A methionine on an exposed strand marks this site on the integrase DNA-binding domain-containing protein from Enterobacterales, offering a side chain for packing and a backbone for hydrogen bonding.

Target: MKLTDLAIKRAKPKEKTYTLADGNGLSLLIDTNGSKGWRYRYQFAGKTKMISLGIYPVVTLNEARTQGASIL

Starting nanobody: QVQLQESGGGLVQAGGSLRLSCAASGSIVEDNNMGWYRQAPGKQRELVAAITPTGNAIYANSVKGRFTISRDNAANTVYLQMNSLKPEDTAVYYCNVQEDEDGDYLEDYWGQGTQVTVSS

Here is the predicted structure of the unmutated complex.
């Protein structure tokens, strides 16, 4: 299920940190303080790894997708 | 215990270049995501560049084509080459290590920062 800019804008903080998946390893982490950070999961040497791609909206949905694809 | 020490900041005129270095304790550069963030007065800290253990680099759009992140695993050091500097690049630049637990979460460690000031 792919994210949309509208869904991201409407995402509200909760009591615990949670994530919204975009697919292909990209997700958006919603922190309890409302910060929205991009996370990208990939495989390396048989292990799942993760990297931060920056903070929405400074890093847009399209930019995050592009950055994630470049790691593959 | 992770220790990060940035160096290479300073005052430079617009259009100039600087190279930042981040010396890390132990062998943490080889196995972890390394990155550079910056924070200008009154703004949130933002990602500038990051590099994976496999050597893949990502950049903020505002610095693409001007900045290059690199790593030297033998020296346990990460670099940021900053070319074509602009006044809006003025900020404190922080080195970052992100330790990753099997893709479940990231643990961030930060250096003390180095000031970069770009005059017009």

All structures and outcomes here are computed, and no binding is measured. Numbering is sequential along each chain, not by antibody convention.

Initially, the binder's CDR3 lies along the target's Met50 strand, while CDR2 meets target Phe44 and the helix carrying Gln67 and Ile71. Each variant builds on the current lead, and only improvements carry forward.

## Variant 1

After N33M, N56I, D100I and G103Q, predicted binding is worse than that of the starting design. Binder Asn33 and Asp100 normally hydrogen-bond to the target's Met50 backbone, and Asp100 forms a salt bridge with target Lys49. Hydrophobic replacements cannot do likewise, a plausible cost, though no reliable pose emerges.

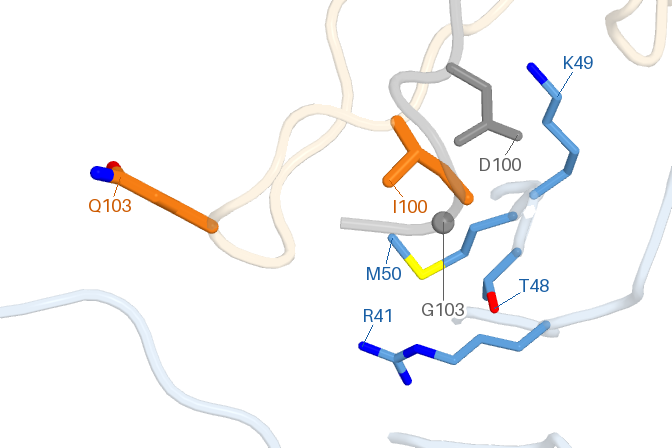
D100I and G103Q, with old side chains gray and new ones orange, near target Arg41, Thr48, Lys49 and Met50 in blue. The close-ups each come from a single predicted structure, whose polar contacts are dashed; the text counts only contacts that most of the models share.

## Variant 2

For N56R and I58A, predicted binding is up. Binder Asn56 only grazes target Ile71, whereas the longer arginine lies against Ile71 and Leu72 and hydrogen-bonds to the backbone of Ser70 and Leu72. Binder Ala58 gives up target Leu53 but keeps Gln67 and Ile71. Nearby, binder Thr52 and Pro53 gain packing, suggesting a better-seated CDR2. This becomes the current lead.

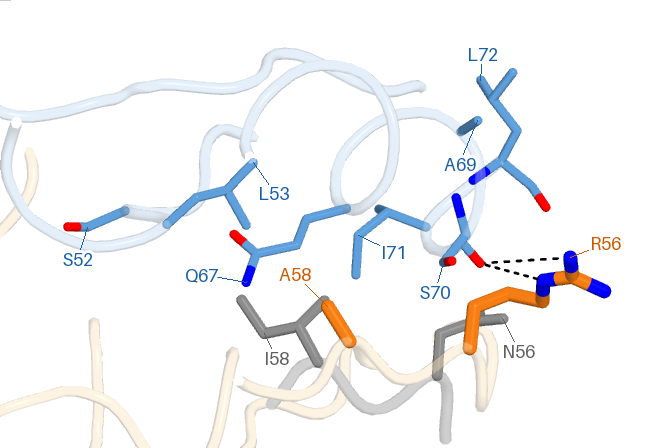
I58A and N56R beside target Leu53, Gln67, Ser70, Ile71 and Leu72.

## Variant 3

Next come E30S, T52V, A57T and D104K, giving a binder modelled as tighter than the current lead. Binder Val52 retains threonine's contacts with target Tyr42 and Ile71, perhaps suiting these hydrophobic neighbours better. Binder Thr57 adds a backbone hydrogen bond to target Ser70, while positions 30 and 104 remain peripheral. All four swaps carry forward.

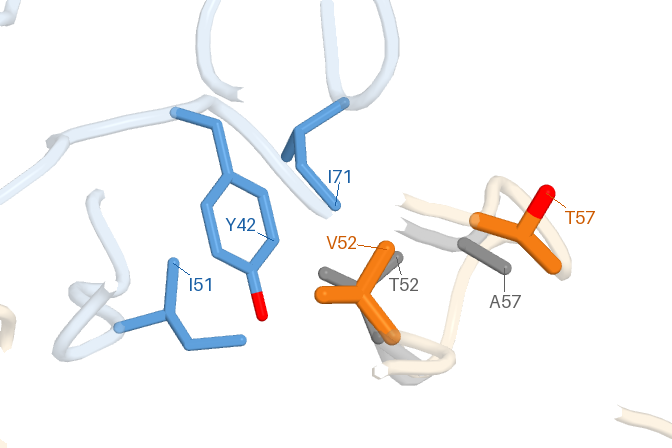
T52V and A57T with target Tyr42, Ile51 and Ile71.

## Variant 4

P53A, A58G, Q98N and D100S leave a far weaker predicted binder. In the lead, Pro53 rests on target Tyr42 and Phe44, Gln98 bonds to the target's Ser52 backbone, and Asp100 pairs with target Lys49. Smaller side chains may fall short of these partners, but the new pose is too uncertain to tell.

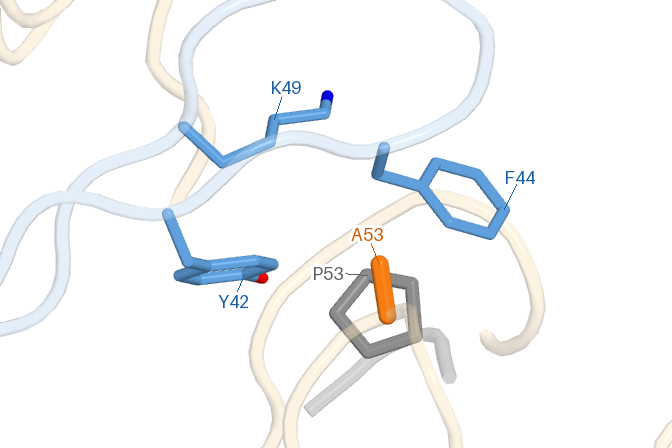
P53A near target Tyr42, Phe44 and Lys49.

## Variant 5

Swap in D31L, T54S, R56T and K104R, and predicted binding ends up weaker. Binder positions 31 and 54 keep their contacts, and 104 stays marginal. Binder Thr56 engages target Ile71 but no longer Leu72, so lost reach is the likeliest explanation.

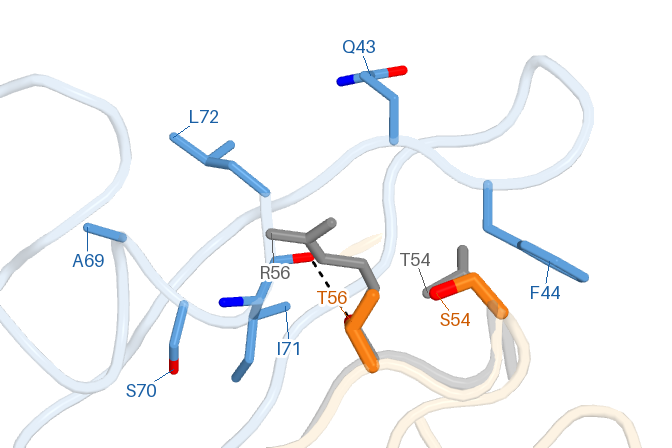
R56T and T54S with target Phe44, Ile71 and Leu72.

## Variant 6

After D100Y, D102S, Y105F and L106E, computed binding is on par with the current lead, which stays. The salt bridge to target Lys49 disappears, but binder Tyr100 packs against target Met50 and Ser52. Binder Ser102 bonds to target Arg41 and Thr48, and binder Glu106 pairs with target Arg39. Gains appear to offset losses.

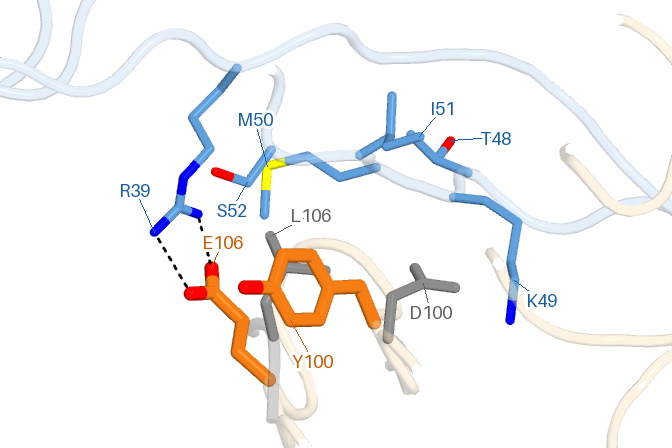
D100Y and L106E beside target Arg39, Lys49, Met50 and Ser52.

## Variant 7

For R56Y and Y59S, predicted binding is sharply down. Binder Tyr56 preserves the packing but loses arginine's hydrogen bond to the target's Leu72 backbone. Binder Ser59 keeps its backbone bond to target Gln67. Farther away, binder Leu106 lets go of the Met50 strand, suggesting that CDR2 swaps can unsettle CDR3.

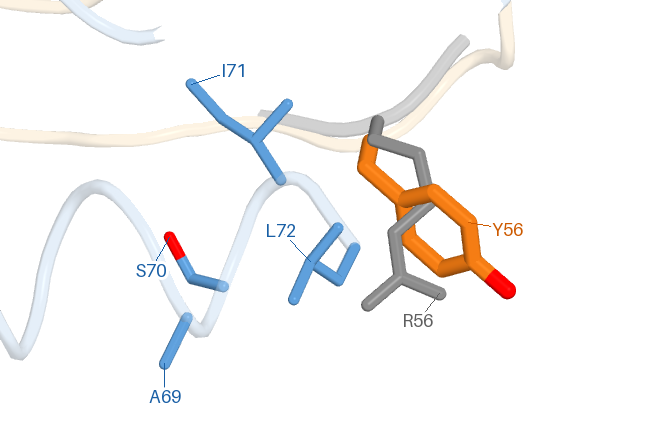
R56Y beside target Ala69 through Leu72.

## Variant 8

The swaps are T57G and Y59S, and the modelled binder is looser than the current lead. The backbone bonds from these positions to target Ser70 and Gln67 vanish, and binder Leu106 loses some packing. The original side chains may help hold the backbone in place.

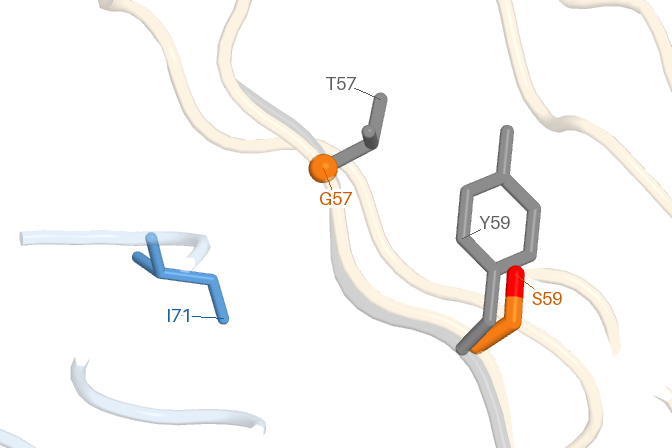
T57G and Y59S with target Ile71.

## Variant 9

P53E, Q98M, D100N and L106F leave predicted binding far weaker, with no dependable pose. Binder Glu53 would put charge beside the target's aromatic rings, and Asn100 cannot form a salt bridge. Either could hurt, but neither is tested alone.

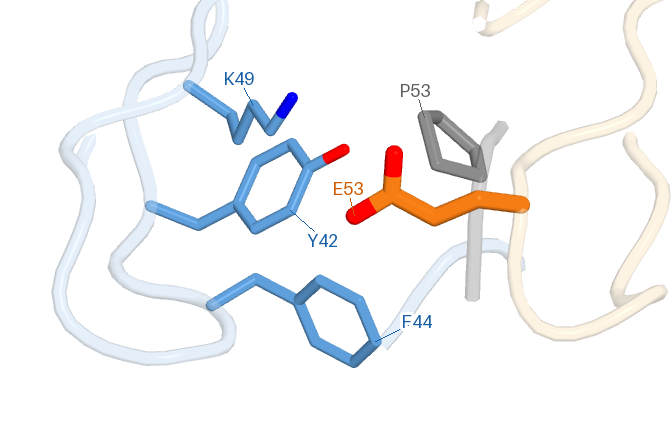
P53E near target Tyr42, Phe44 and Lys49.

## Variant 10

Swap in I28S, Q98G, L106I and D108H, and the binder is predicted to be stronger. Binder Gly98 gives up the bond to target Ser52, but binder His108 now hydrogen-bonds to that residue. Binder Ile106 still covers target Met50, Ile51 and Ser52, and binder Asp100 gains packing against Met50. Position 28 makes no lasting contact. A closer fit along the strand may explain the gain, and all four swaps carry forward.

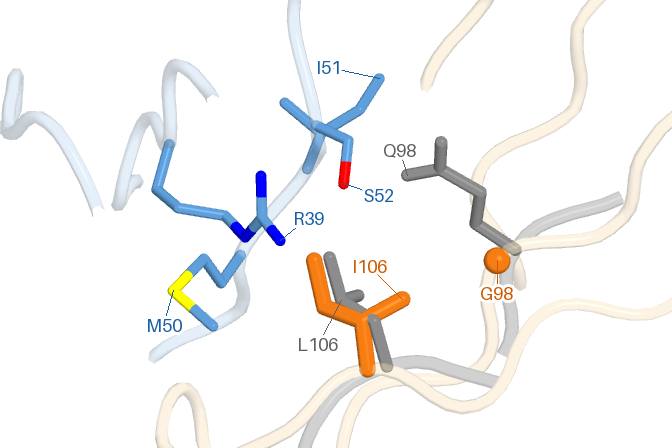
L106I and Q98G with target Arg39, Met50, Ile51 and Ser52.

## Variant 11

After N32L, T57A, Y59S and Y105K, expected binding is worse than the current lead's. The binder shifts, Ala57 loses the backbone bond to target Ser70, and Asp100 releases target Lys49 and the Met50 backbone. Binder Glu99 takes over the salt bridge, apparently without making up the loss.

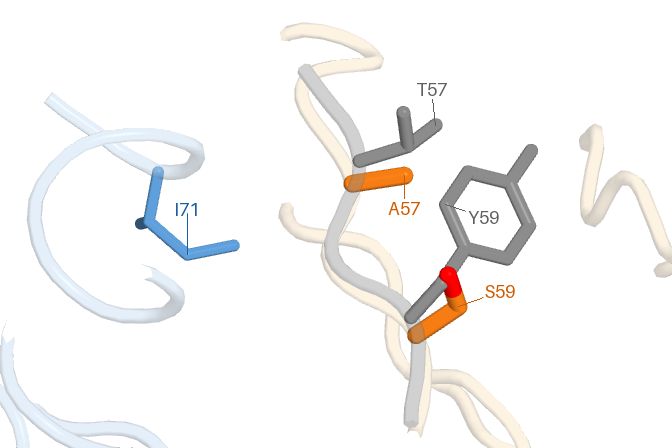
T57A and Y59S with target Ile71.

## Variant 12

For D31G, A50L, P53K and G103D, predicted binding is steeply down, and the binder cannot be placed reliably. In the lead, the backbone of Gly103 bonds to target Arg41 and Thr48, a geometry that a side chain might disrupt. Binder Lys53 may also suit the aromatic patch less well than proline.

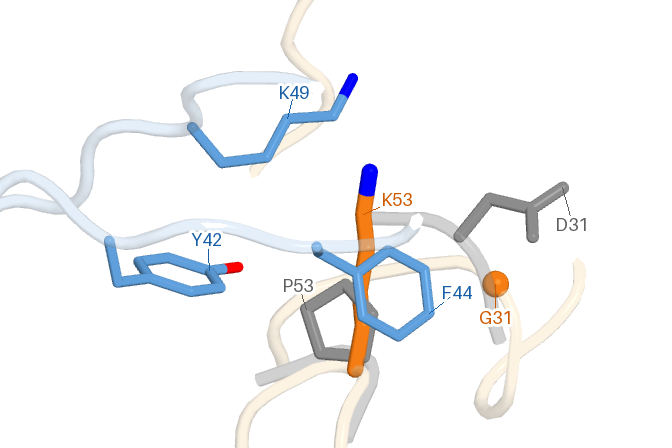
P53K and D31G near target Tyr42, Phe44 and Lys49.

## Variant 13

Now consider D102T, G103E, Y105H and I106L, which give a far looser modelled binder. Binder Glu103 forms a salt bridge with target Arg41 and reaches Thr19 and Arg39, but abandons Thr48. Binder Leu106 moves from the Met50 strand to target Arg39, and Asp100 loses target Lys49. Leucine fits that strand in earlier leads, so loop rearrangement seems the likelier cause.

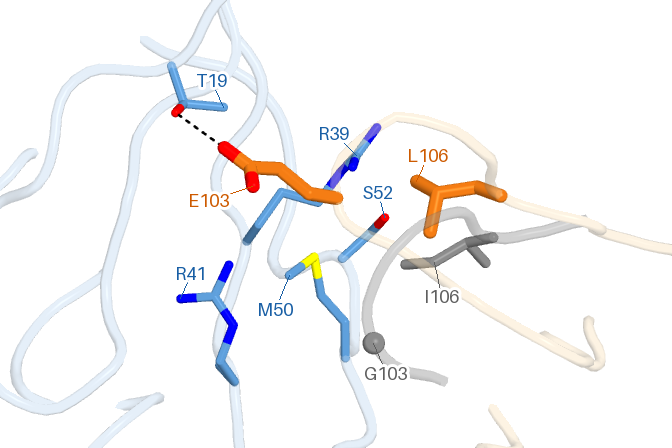
G103E and I106L, with the old binder overlaid on the new pose, near target Thr19, Arg39, Arg41 and Met50.

## Variant 14

Y59D and D100E leave a much weaker predicted binder. Binder Asp59 loses the backbone bond to target Gln67. Binder Glu100 holds target Met50 but misses Lys49, and binder Ile106 slips off target Ile51 and Ser52. Conserving a charge does not guarantee its salt bridge.

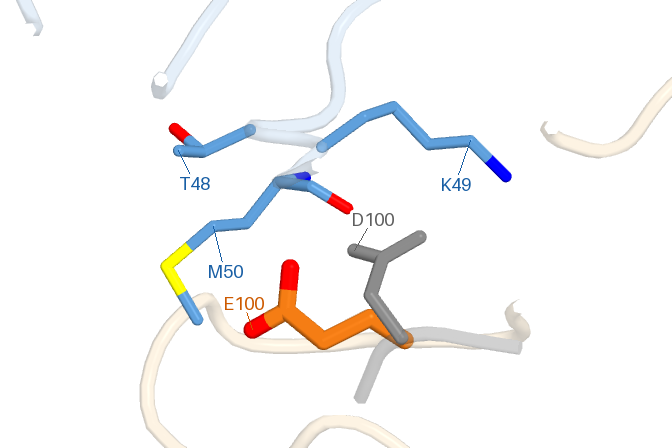
D100E beside target Thr48, Lys49 and Met50.

## Variant 15

Swap in N33E, A50L, T54W and H108I, and computed binding ends up far weaker. The lead's Asn33 bonds to target Tyr42 and Met50, and its His108 to target Ser52. Disturbing these bonds while adding bulk near target Ile51 and Phe44 could explain the drop, though there is no trustworthy pose to check.

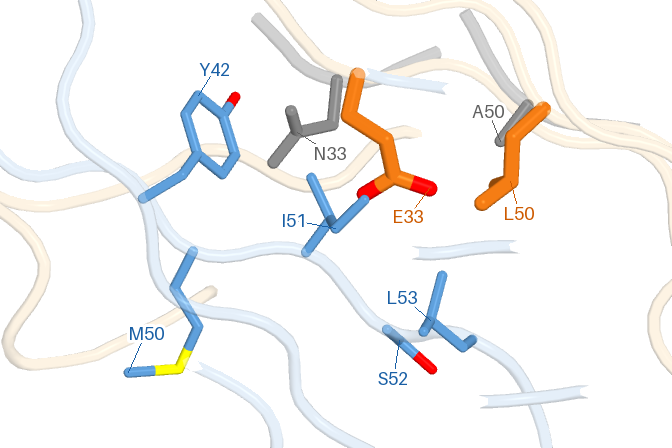
N33E and A50L near target Tyr42, Met50 and Ile51.

## Variant 16

After S30K, G103R, Y105P and I106Y, predicted binding is far worse than the current lead's. Binder Tyr106 keeps its packing and adds a bond to the target's Ser52 backbone, but binder Arg103 loses target Arg41 and Thr48. CDR2's bonds from positions 57 and 59 also disappear. Removing glycine and adding proline may reshape CDR3 enough to disturb both loops.

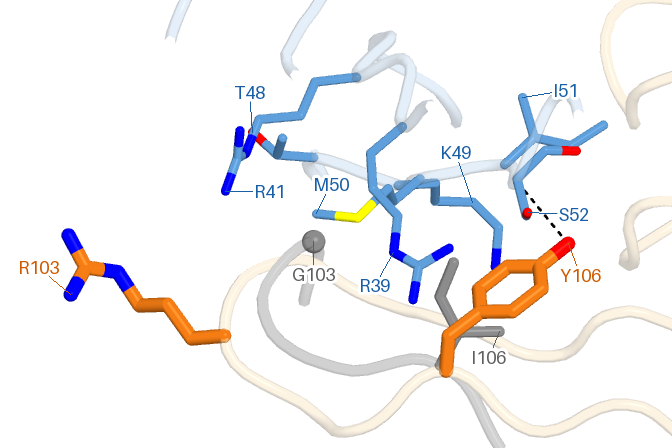
I106Y and G103R with target Arg41, Thr48, Met50 and Ser52.

## What this target wants

Variant 10 is the best design overall, carrying I28S, E30S, T52V, N56R, A57T, I58A, Q98G, D104K, L106I and D108H. It is predicted to bind far better than the start, with moderate confidence in its interface.

Final nanobody: QVQLQESGGGLVQAGGSLRLSCAASGSSVSDNNMGWYRQAPGKQRELVAAIVPTGRTAYANSVKGRFTISRDNAANTVYLQMNSLKPEDTAVYYCNVGEDEDGKYIEHYWGQGTQVTVSS

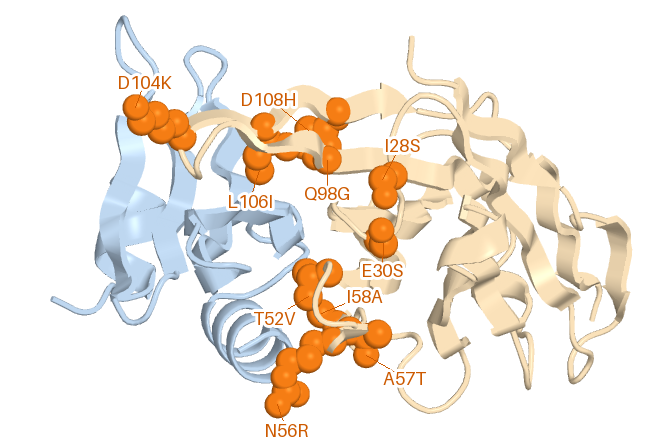
The final complex, with the target pale blue, the binder pale orange and side chains changed from the start as orange spheres.

Along the target's Met50 strand, the predictions favor hydrogen-bonding side chains at binder positions 33 and 108, an aliphatic one at 106, and glycine at 103. Aspartate at 100 suits target Lys49, although tyrosine is tolerated alongside other CDR3 swaps.

Against the target's aromatic patch and helix, they favor compact, nonpolar binder residues such as Val52, Pro53 and Ala58, a long hydrogen-bond donor such as Arg56, and Thr57 and Tyr59, whose backbones bond to the helix.

They disfavor variants that put charge at binder position 53, add a side chain at 103, shrink 57 or 59, or replace Asn33 or Arg56. Because every variant combines swaps, each of these preferences remains an inference.